Client: The target is a DUF4214 domain-containing protein from Pseudomonadota, possibly a single domain of it: MATAESISLAQQMYVAYYGRPADPAGLDFWATKFDESDDLTQALSAFGASAEYTDNFGSMTNADLITNLYQQMFNRAPETDGLDFYTARLDSGEATLASIAKQIADGA

The starting antibody Fv, numbered sequentially along each chain, is: VH: EVQLVESGGGLVQPGGSLRLSCATSGYLSDKAWIHWMRQAPGKGLEWVAGIFVENGVKSHNQRFMDRFTISVDKSTSTAYMQMNSLRAEDTAVYYCARNGLVKINGILKYQSVWGQGTLVTVSS VL: DIQMTQSPSSLSASVGDRVTITCRASQDVDYDLNWYQQKPGKAPKLLIYYASSLESGVPSRFSGSGSGTDYTLTISSLQPEDFATYYCQQTYDTPYTFGQGTKVEIK

Co-folded model of the target and the binder:
């Protein structure tokens, strides 16, 4: 049985990368994986390389991804300063899409 | 292989100014944040500010924004921090750093680069 | 500002000991937590990023865990080169604040 923390992280990854909650099988797999492994880099690679992500988002720039998060969450575009800041964080590799999605959601 | 080197530290009187430089040795992508941290003698670390090399987008610790300003020359990938109206409590070693994930051949690799620091002493 | 509180502030340990250092954030930092090692006169060296991911070249005796507001750095079998000061840093929201540090000393 996966911990609540790992279940929450798995849902956050699905929303950030796929724009949807995890299905039961995906949730069980990734939540268990997070309980067993502390290395988020492997999960980030797997989510970013998946067919679902590349089919839906693979041609998008980081600015497009941030704009898409705002549209999904708030039905509006980001302000220019917020867009520039979060895009720079993604472009540099300092932040993940998942972490930024949570920060944007929490700031609403 | 990337290295960061700080310079411009020294002894200055209260109210004085210094300009710190963070020079890059080796290749560093323009898609990088350069951050400034400081550490007073015997104390912990404090984040001061950051600047994105490609387009100059800035992020500030509001404690310092009225006296410290940052800039970058993207042609040389050199960041600068202008420190004005210096006070005794600004005495510290100042570090610049770049941390973040980079994608190389489809593999995420974490890049962690810190300079060795430059000492600023503010004393009468 | 997000406050980061480390425990303990210092500890004494012997080579071979298991060492645990905790970091508590004043709010959820969503795994955006780094651990650094610093030796006197040197810049900090990254050990752990994203709460639990080991930086390249860092020995596997170092591990990170935690979520939400509570994070832990563990050294499974302390070595002579591990006597240093350790810092956590949240990178979730500006200012990117550090814990006050934990000094690990030879017993």
């Amino acid at each position: 049985m996966a911990t609540a923390e790992s279940i929450s992280l798995a849902q956050q990854m699905y929303v950030a990368y796929y724009g949807r909650p995890a299905d039961p099988a995906g949730l069980d797999f990734w939540a268990t994986k997070f309980d067993e492994s502390d290395d988020l880099t492997q999960a980030l690679s797997a989510f970013g390389a998946s067919a679902e992500y590349t089919d839906n988002f693979g041609s998008m720039t980081n600015a497009d991804l941030i704009t898409n998060l705002y549209q999904q969450m708030f039905n509006r575009a980001p302000e220019t300063d917020g867009l520039d800041f979060y895009t720079a964080r993604l472009d540099s590799g300092e932040a993940t899409l998942a972490s930024i999605a949570k920060q944007i959601a929490d700031g609403a | 292989e990337v290295q960061l080197v700080e310079s411009g530290g020294g002894l200055v009187q209260p109210g004085g100014s210094l300009r710190l430089s963070c020079a890059t040795s080796g290749y560093l992508s323009d898609k990088a944040w350069i951050h400034w941290m400081r550490q007073a003698p015997g104390k912990g670390l404090e984040w001061v500010a950051g600047i994105f090399v490609e387009n100059g987008v800035k992020s500030h610790n509001q404690r310092f924004m009225d006296r410290f300003t940052i800039s970058v020359d993207k042609s040389t990938s050199t960041a600068y921090m202008q420190m004005n109206s210096l006070r005794a409590e600004d005495t510290a070693v100042y570090y610049c750093a770049r941390n973040g994930l980079v994608k190389i051949n489809g593999i995420l690799k974490y890049q962690s680069v810190w300079g060795q620091g430059t000492l600023v002493t503010v004393s009468s | 500002d997000i406050q980061m509180t480390q425990s303990p502030s210092s500890l004494s340990a012997s080579v071979g000991d298991r060492v645990t250092i905790t970091c508590r954030a004043s709010q959820d930092v969503d795994y955006d937590l780094n651990w650094y090692q610093q030796k006197p006169g040197k810049a900090p060296k990254l050990l752990i990023y994203y709460a639990s991911s080991l930086e390249s070249g860092v020995p596997s005796r170092f591990s990170g865990s935690g979520s939400g507001t509570d994070y832990t750095l563990t050294i499974s079998s302390l070595q002579p080169e591990d006597f240093a000061t350790y810092y956590c840093q949240q990178t979730y929201d500006t200012p990117y604040t550090f814990g006050q540090g934990t000094k690990v000393e030879i017993k």

Consultant: All structures and binding outcomes here are computed predictions, not measurements.

Client: What happens with light-chain S52A and Y96N?

Consultant: This candidate is a far poorer predicted binder, so the parent stays. In CDR-L2, Ala52 lacks the hydroxyl that bonds to the target's Asp38 backbone. In CDR-L3, Tyr96 hydrogen-bonds to and lies against target Arg89, whereas the shorter Asn makes no lasting contact. Either loss could matter.

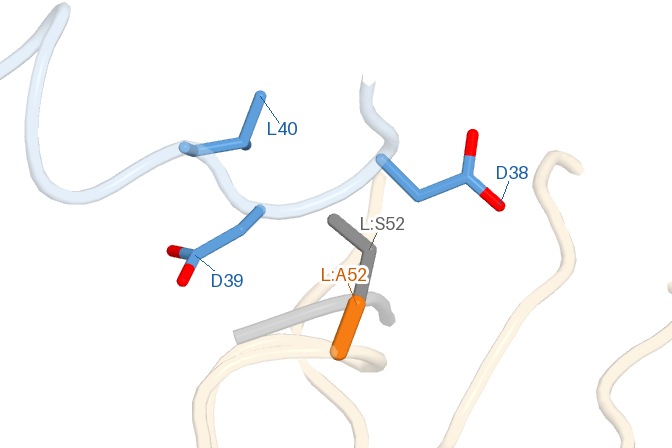
Light-chain S52A near target Asp38, Asp39 and Leu40, with the old side chain gray, the new one orange and target residues blue. These views use one predicted model apiece and draw its polar contacts as dashes; the discussion ignores those that don't recur across predictions.

Client: And light-chain D28Y with Y92F?

Consultant: They are expected to reduce affinity. In CDR-L1, Tyr28 gives up Asp's salt bridge to target Lys102 and only grazes it. In CDR-L3, Phe92 still rests on target Gln103 but, lacking a hydroxyl, loses hydrogen bonds to that residue's backbone and to Asp106.

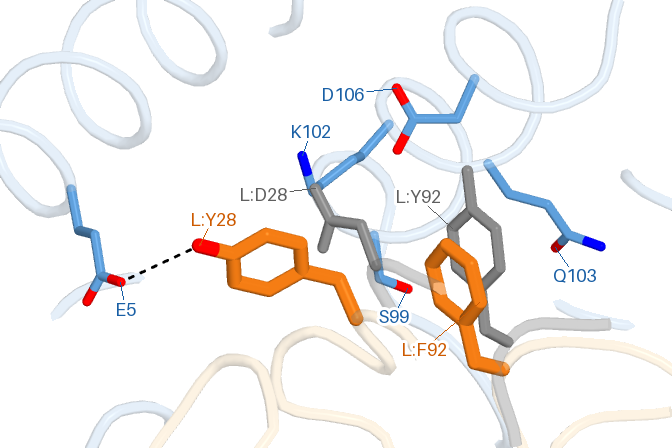
Light-chain D28Y and Y92F with target Lys102, Gln103 and Asp106.

Client: What about heavy-chain G100S with light-chain D32L?

Consultant: The predicted effect is positive, and this becomes the parent. In CDR-L1, Leu32 trades a hydrogen bond to target Ser99 for packing against Ala95 and Ser99. That patch may suit a hydrophobic group better than a charge, which is costly to bury. Ser100 in CDR-H3 only brushes the target, as Gly does, though its contribution cannot be separated.

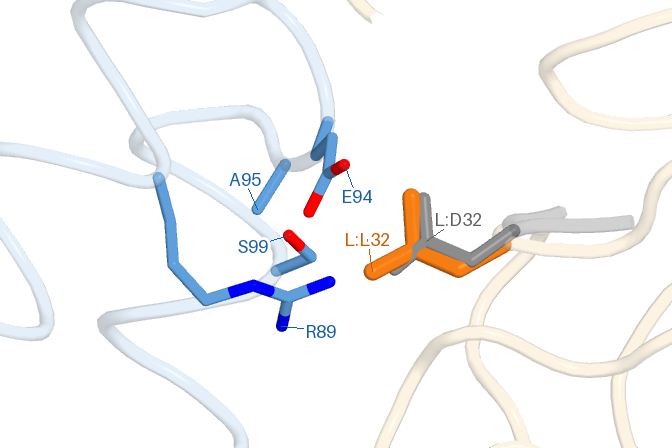
Light-chain D32L beside target Ala95 and Ser99.

Client: How do heavy-chain W33F and light-chain Y92D fare?

Consultant: They are predicted to weaken binding. Trp33 in CDR-H1 covers target Phe85, Ala88, Ser92 and Glu94, hydrogen-bonding to Ser92 and the Ala88 backbone. Phe is smaller and has no ring NH, so it loses both bonds and touches only Ala88, Arg89 and Glu94. Light-chain Asp92 bonds to target Gln103 but lacks the ring's packing.

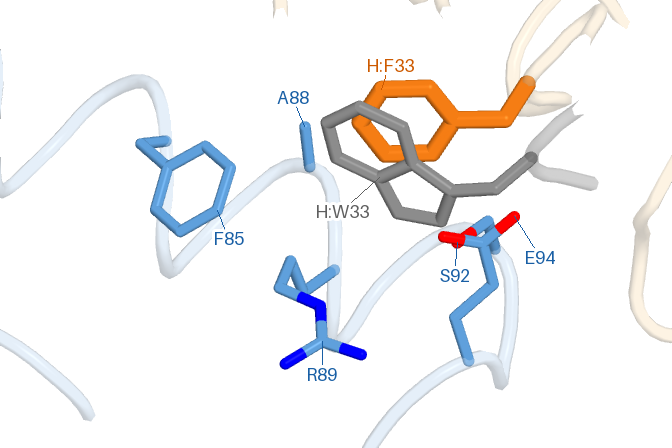
Heavy-chain W33F among target Phe85, Ala88, Arg89, Ser92 and Glu94.

Client: What do light-chain D30E and S53W do?

Consultant: They are predicted to be tolerated, with no gain, so the parent stays. In CDR-L1, Glu30 keeps the negative charge and the packing on target Ser99 and Lys102, but loses the bond to Gln12, and light-chain Asp28 loses its salt bridge. In CDR-L2, Trp53 reaches target Gln42 where Ser makes little contact, perhaps compensating.

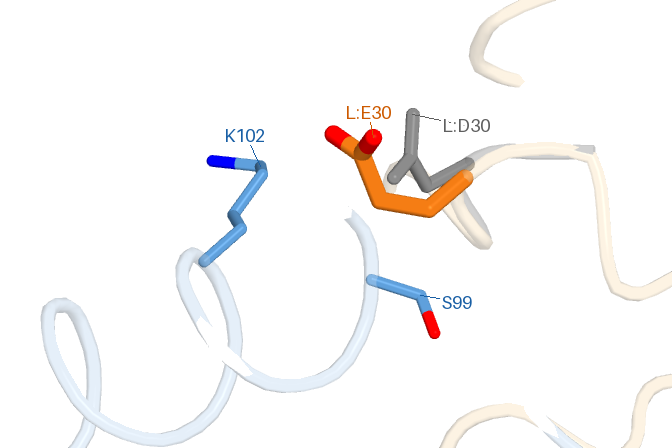
Light-chain D30E near target Ser99 and Lys102, with the old binder overlaid on the new pose.

Client: And light-chain Y31K with T91I?

Consultant: Predicted affinity is about the same, and neither is kept. Lys31 in CDR-L1 gives up Tyr's contacts with target Leu9 and the Glu5 backbone. Ile91 in CDR-L3 keeps its backbone bond to target Arg89 and adds packing on Glu94. The changes may cancel, or both may be minor.

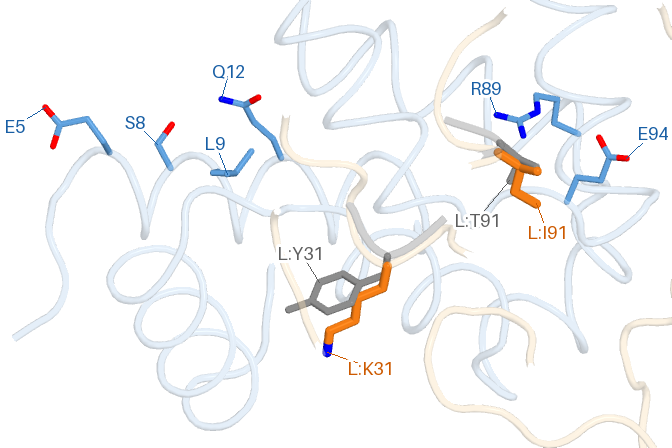
Light-chain Y31K and T91I with target Glu5, Leu9, Arg89 and Glu94.

Client: What about heavy-chain E54Y with light-chain Y92F?

Consultant: The predicted effect is neutral, leaving the parent in place. Tyr54 in CDR-H2 removes a negative charge near target Asp91 but forms no stable contact. Light-chain Phe92 loses one bond to the target's Gln103 backbone, yet packs on both Gln103 and Lys102. The hydroxyl looks dispensable here, although relieved repulsion could mask a cost.

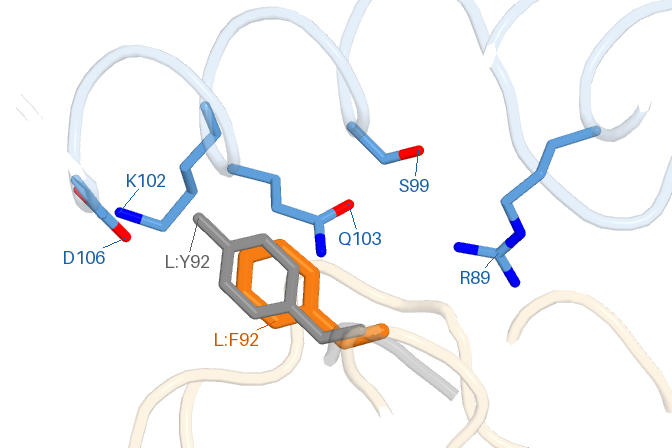
Light-chain Y92F beside target Lys102 and Gln103.

Client: How about heavy-chain Y110R and light-chain D30K?

Consultant: The pair is predicted to be damaging. In CDR-H3, Arg110 retains Tyr's contact with target Gly93 but not Glu94. Light-chain Lys30 loses target Gln12 and Ser99 and puts a positive charge beside Lys102, whose salt bridge to light-chain Asp28 disappears. Repulsion is a plausible cause.

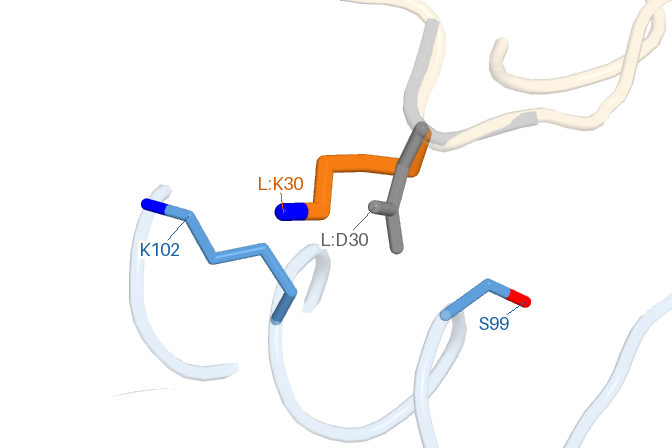
Light-chain D30K near target Ser99 and Lys102, with the old binder overlaid on the new pose.

Client: And heavy-chain Y110G with light-chain Y92E?

Consultant: That is a poorer predicted binder. Without a side chain, heavy-chain Gly110 loses the packing on target Gly93 and Glu94. Light-chain Glu92, like Asp before it, bonds to target Gln103 without packing on it, and light-chain Asp93 again loses its own bond there. Position 92 seems to prefer a ring to an acid.

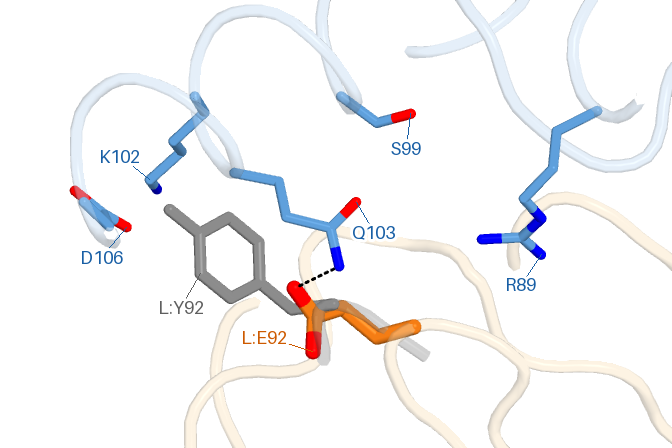
Light-chain Y92E with target Arg89 and Gln103.

Client: What follows from heavy-chain F52Y and light-chain Y50T?

Consultant: Little change in affinity is expected, and the parent stays. In CDR-H2, Tyr52 holds on to target Ala88 but loses Asp91. In CDR-L2, the small Thr50 gives up Tyr's packing on target Leu40 and Thr96 and its bond to the Gly93 backbone. The contacts do not explain why this costs so little.

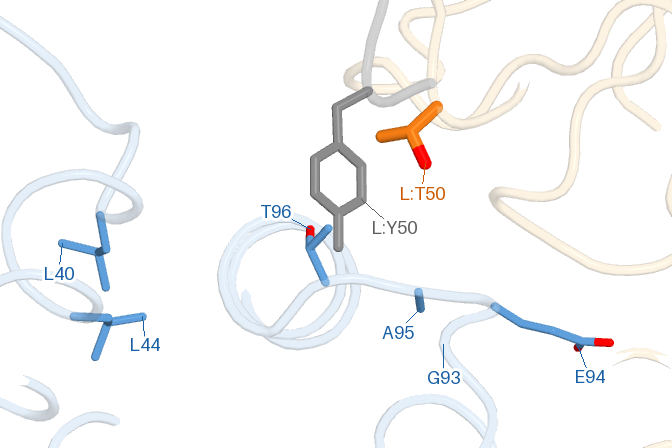
Light-chain Y50T near target Leu40, Gly93 and Thr96.

Client: And heavy-chain W33N with light-chain Y96Q?

Consultant: These swaps are expected to reduce affinity. Heavy-chain Asn33 bonds to target Ser92 and Glu94 but no longer covers Phe85 or Ala88. Light-chain Gln96 exchanges packing on target Arg89 for a bond to Glu94. The new polar contacts apparently cannot replace two broad aromatic surfaces.

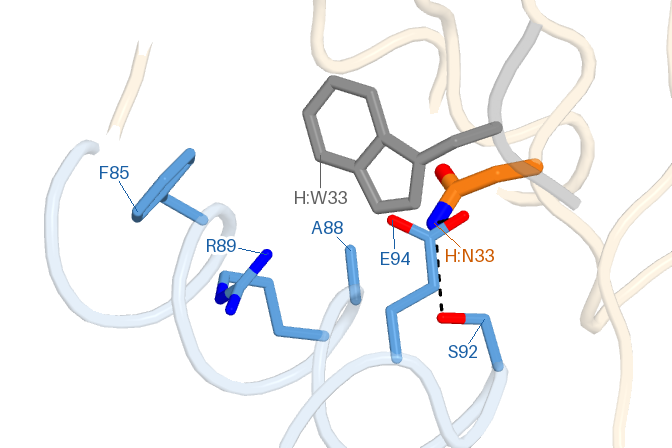
Heavy-chain W33N among target Phe85, Ala88, Ser92 and Glu94.

Client: What about heavy-chain F52I and Y110I?

Consultant: The predicted effect is negative. Ile52 keeps target Ala88 but loses Asp91, and Ile110 keeps Gly93 but loses Glu94. Heavy-chain Leu101 also loses its backbone bond to target Ser92. Branched side chains may fit here less well than flat rings.

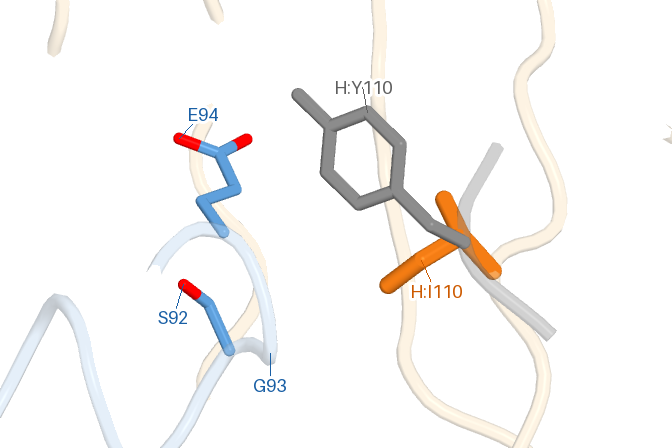
Heavy-chain Y110I beside target Ser92, Gly93 and Glu94.

Client: How do heavy-chain L101I and Y110R fare?

Consultant: They are predicted to strengthen binding, and this candidate becomes the parent. In CDR-H3, Ile101 loses a backbone bond to target Ser92 but extends its packing from Ser92 and Gly93 to Thr41. Arg110 leaves target Glu94 and bonds to the Gly93 backbone, a suitable partner for its donor-rich tip. Heavy-chain Leu108 gains target Gln42, and light-chain framework Tyr49 gains Asp39 and Thr41. Since Arg110 also appears in a poorer predicted binder, its benefit, if any, seems to depend on context.

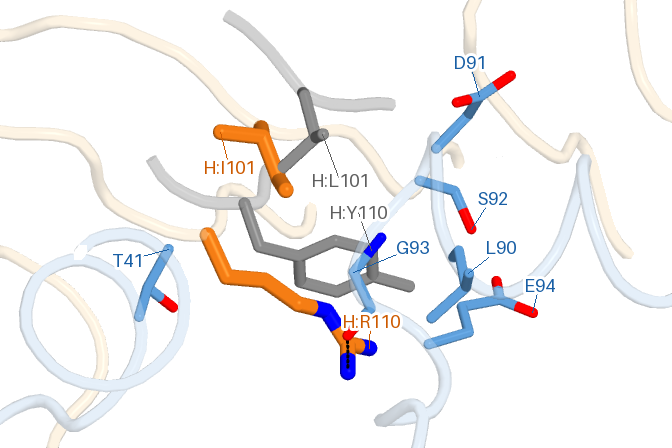
Heavy-chain L101I and Y110R with target Thr41, Ser92, Gly93 and Glu94.

Client: And heavy-chain R110T with light-chain D30P?

Consultant: They are predicted to be severely damaging. Heavy-chain Thr110 still bonds to the target's Gly93 backbone but no longer packs there. Light-chain Pro30 loses target Gln12 and Ser99, drops the charge near Lys102 and may distort its loop. Heavy-chain Ile107 and Leu108 also let go of target Gln42.

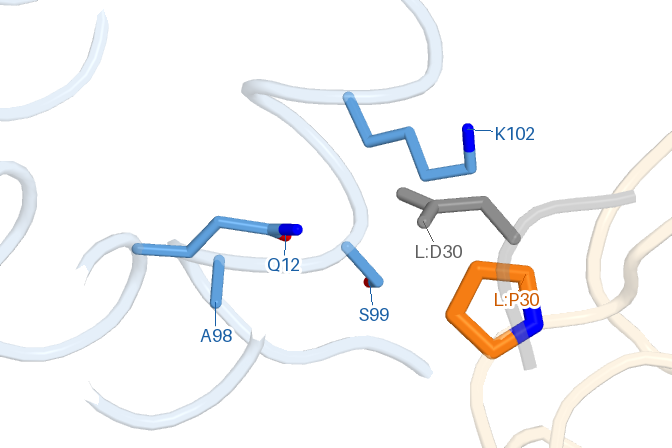
Light-chain D30P near target Gln12, Ser99 and Lys102.

Client: What about heavy-chain F52H and I101S?

Consultant: A large drop in affinity is expected. Both new residues hydrogen-bond to target Asp91, but the small, polar Ser101 abandons the packing on Thr41, Ser92 and Gly93. Heavy-chain Lys31 loses its salt bridge to target Asp91, and heavy-chain Leu108 loses Gln42. These losses probably outweigh the added bonds.

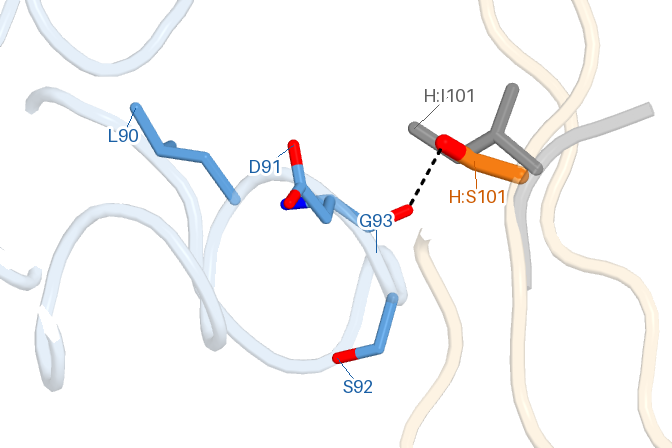
Heavy-chain I101S near target Asp91, Ser92 and Gly93, with the old binder overlaid on the new pose.

Client: And heavy-chain W33E with light-chain S52Y?

Consultant: The predicted effect is strongly negative. Of Trp's partners, heavy-chain Glu33 keeps only target Glu94, a like charge. Light-chain Tyr52 adds packing on target Asp38, and heavy-chain Arg110 gains a salt bridge to target Glu94, but neither appears to make up for the missing indole ring.

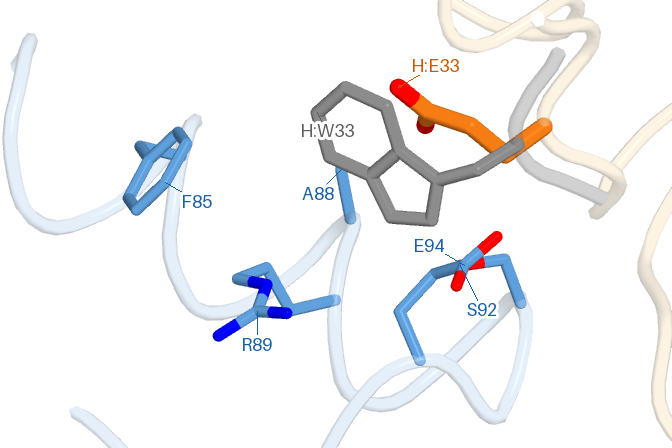
Heavy-chain W33E among target Phe85, Ala88, Ser92 and Glu94.

Client: What do heavy-chain I101L and light-chain S53M do?

Consultant: They are predicted to weaken binding greatly. Heavy-chain Leu101 keeps target Ser92 and Gly93 but misses Thr41, and CDR-H3 again loses Gln42. Light-chain Met53 forfeits the contact with target Asp39 and the bond to the Leu40 backbone that Ser makes in this parent. Ile's shape may help seat CDR-H3, but either swap could be responsible.

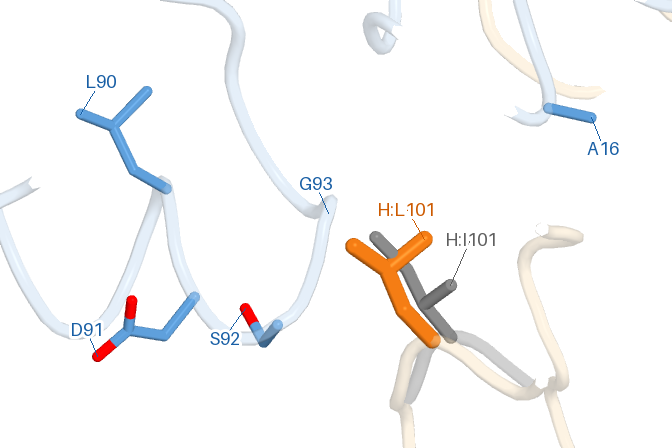
Heavy-chain I101L near target Ser92 and Gly93, with the old binder overlaid on the new pose.

Client: Which design is best overall?

Consultant: The parent carrying heavy-chain G100S, L101I and Y110R and light-chain D32L. It is a far better predicted binder than the start, with a confidently modelled interface: VH: EVQLVESGGGLVQPGGSLRLSCATSGYLSDKAWIHWMRQAPGKGLEWVAGIFVENGVKSHNQRFMDRFTISVDKSTSTAYMQMNSLRAEDTAVYYCARNSIVKINGILKRQSVWGQGTLVTVSS VL: DIQMTQSPSSLSASVGDRVTITCRASQDVDYLLNWYQQKPGKAPKLLIYYASSLESGVPSRFSGSGSGTDYTLTISSLQPEDFATYYCQQTYDTPYTFGQGTKVEIK

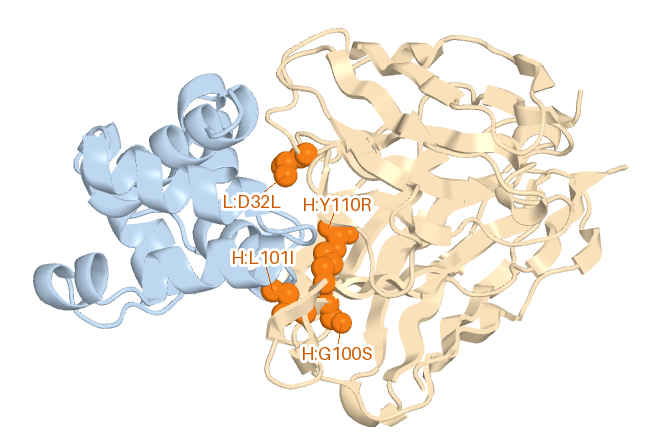
The final complex, with the target pale blue, the binder pale orange and side chains that differ from the start as orange spheres.

Client: So what does this target want from a binder?

Consultant: The swaps come in pairs, so individual preferences are inferences. On the heavy chain, the predictions favor Trp33 spanning the target from Phe85 to Glu94, with Phe or Tyr at 52 against Ala88 and Lys31 pairing with Asp91. They favor Ile101 bridging target Thr41 and Gly93, Arg110 alongside it at Gly93, and a CDR-H3 that stays on Gln42.

On the light chain, they favor hydrophobic Leu32 at target Ala95 and Ser99, acids at 28 and 30 near Lys102, an aromatic at 92 on Gln103, and Tyr96 on Arg89. Ser53 suits the target's Leu40 backbone in the final pose, while light-chain positions 31, 50 and 91 look more forgiving.

The predictions argue against replacing heavy-chain Trp33, shrinking heavy-chain 101 or 110, and placing Lys or Pro at light-chain 30 or an acid at light-chain 92. Above all, they disfavor trading broad packing for extra hydrogen bonds.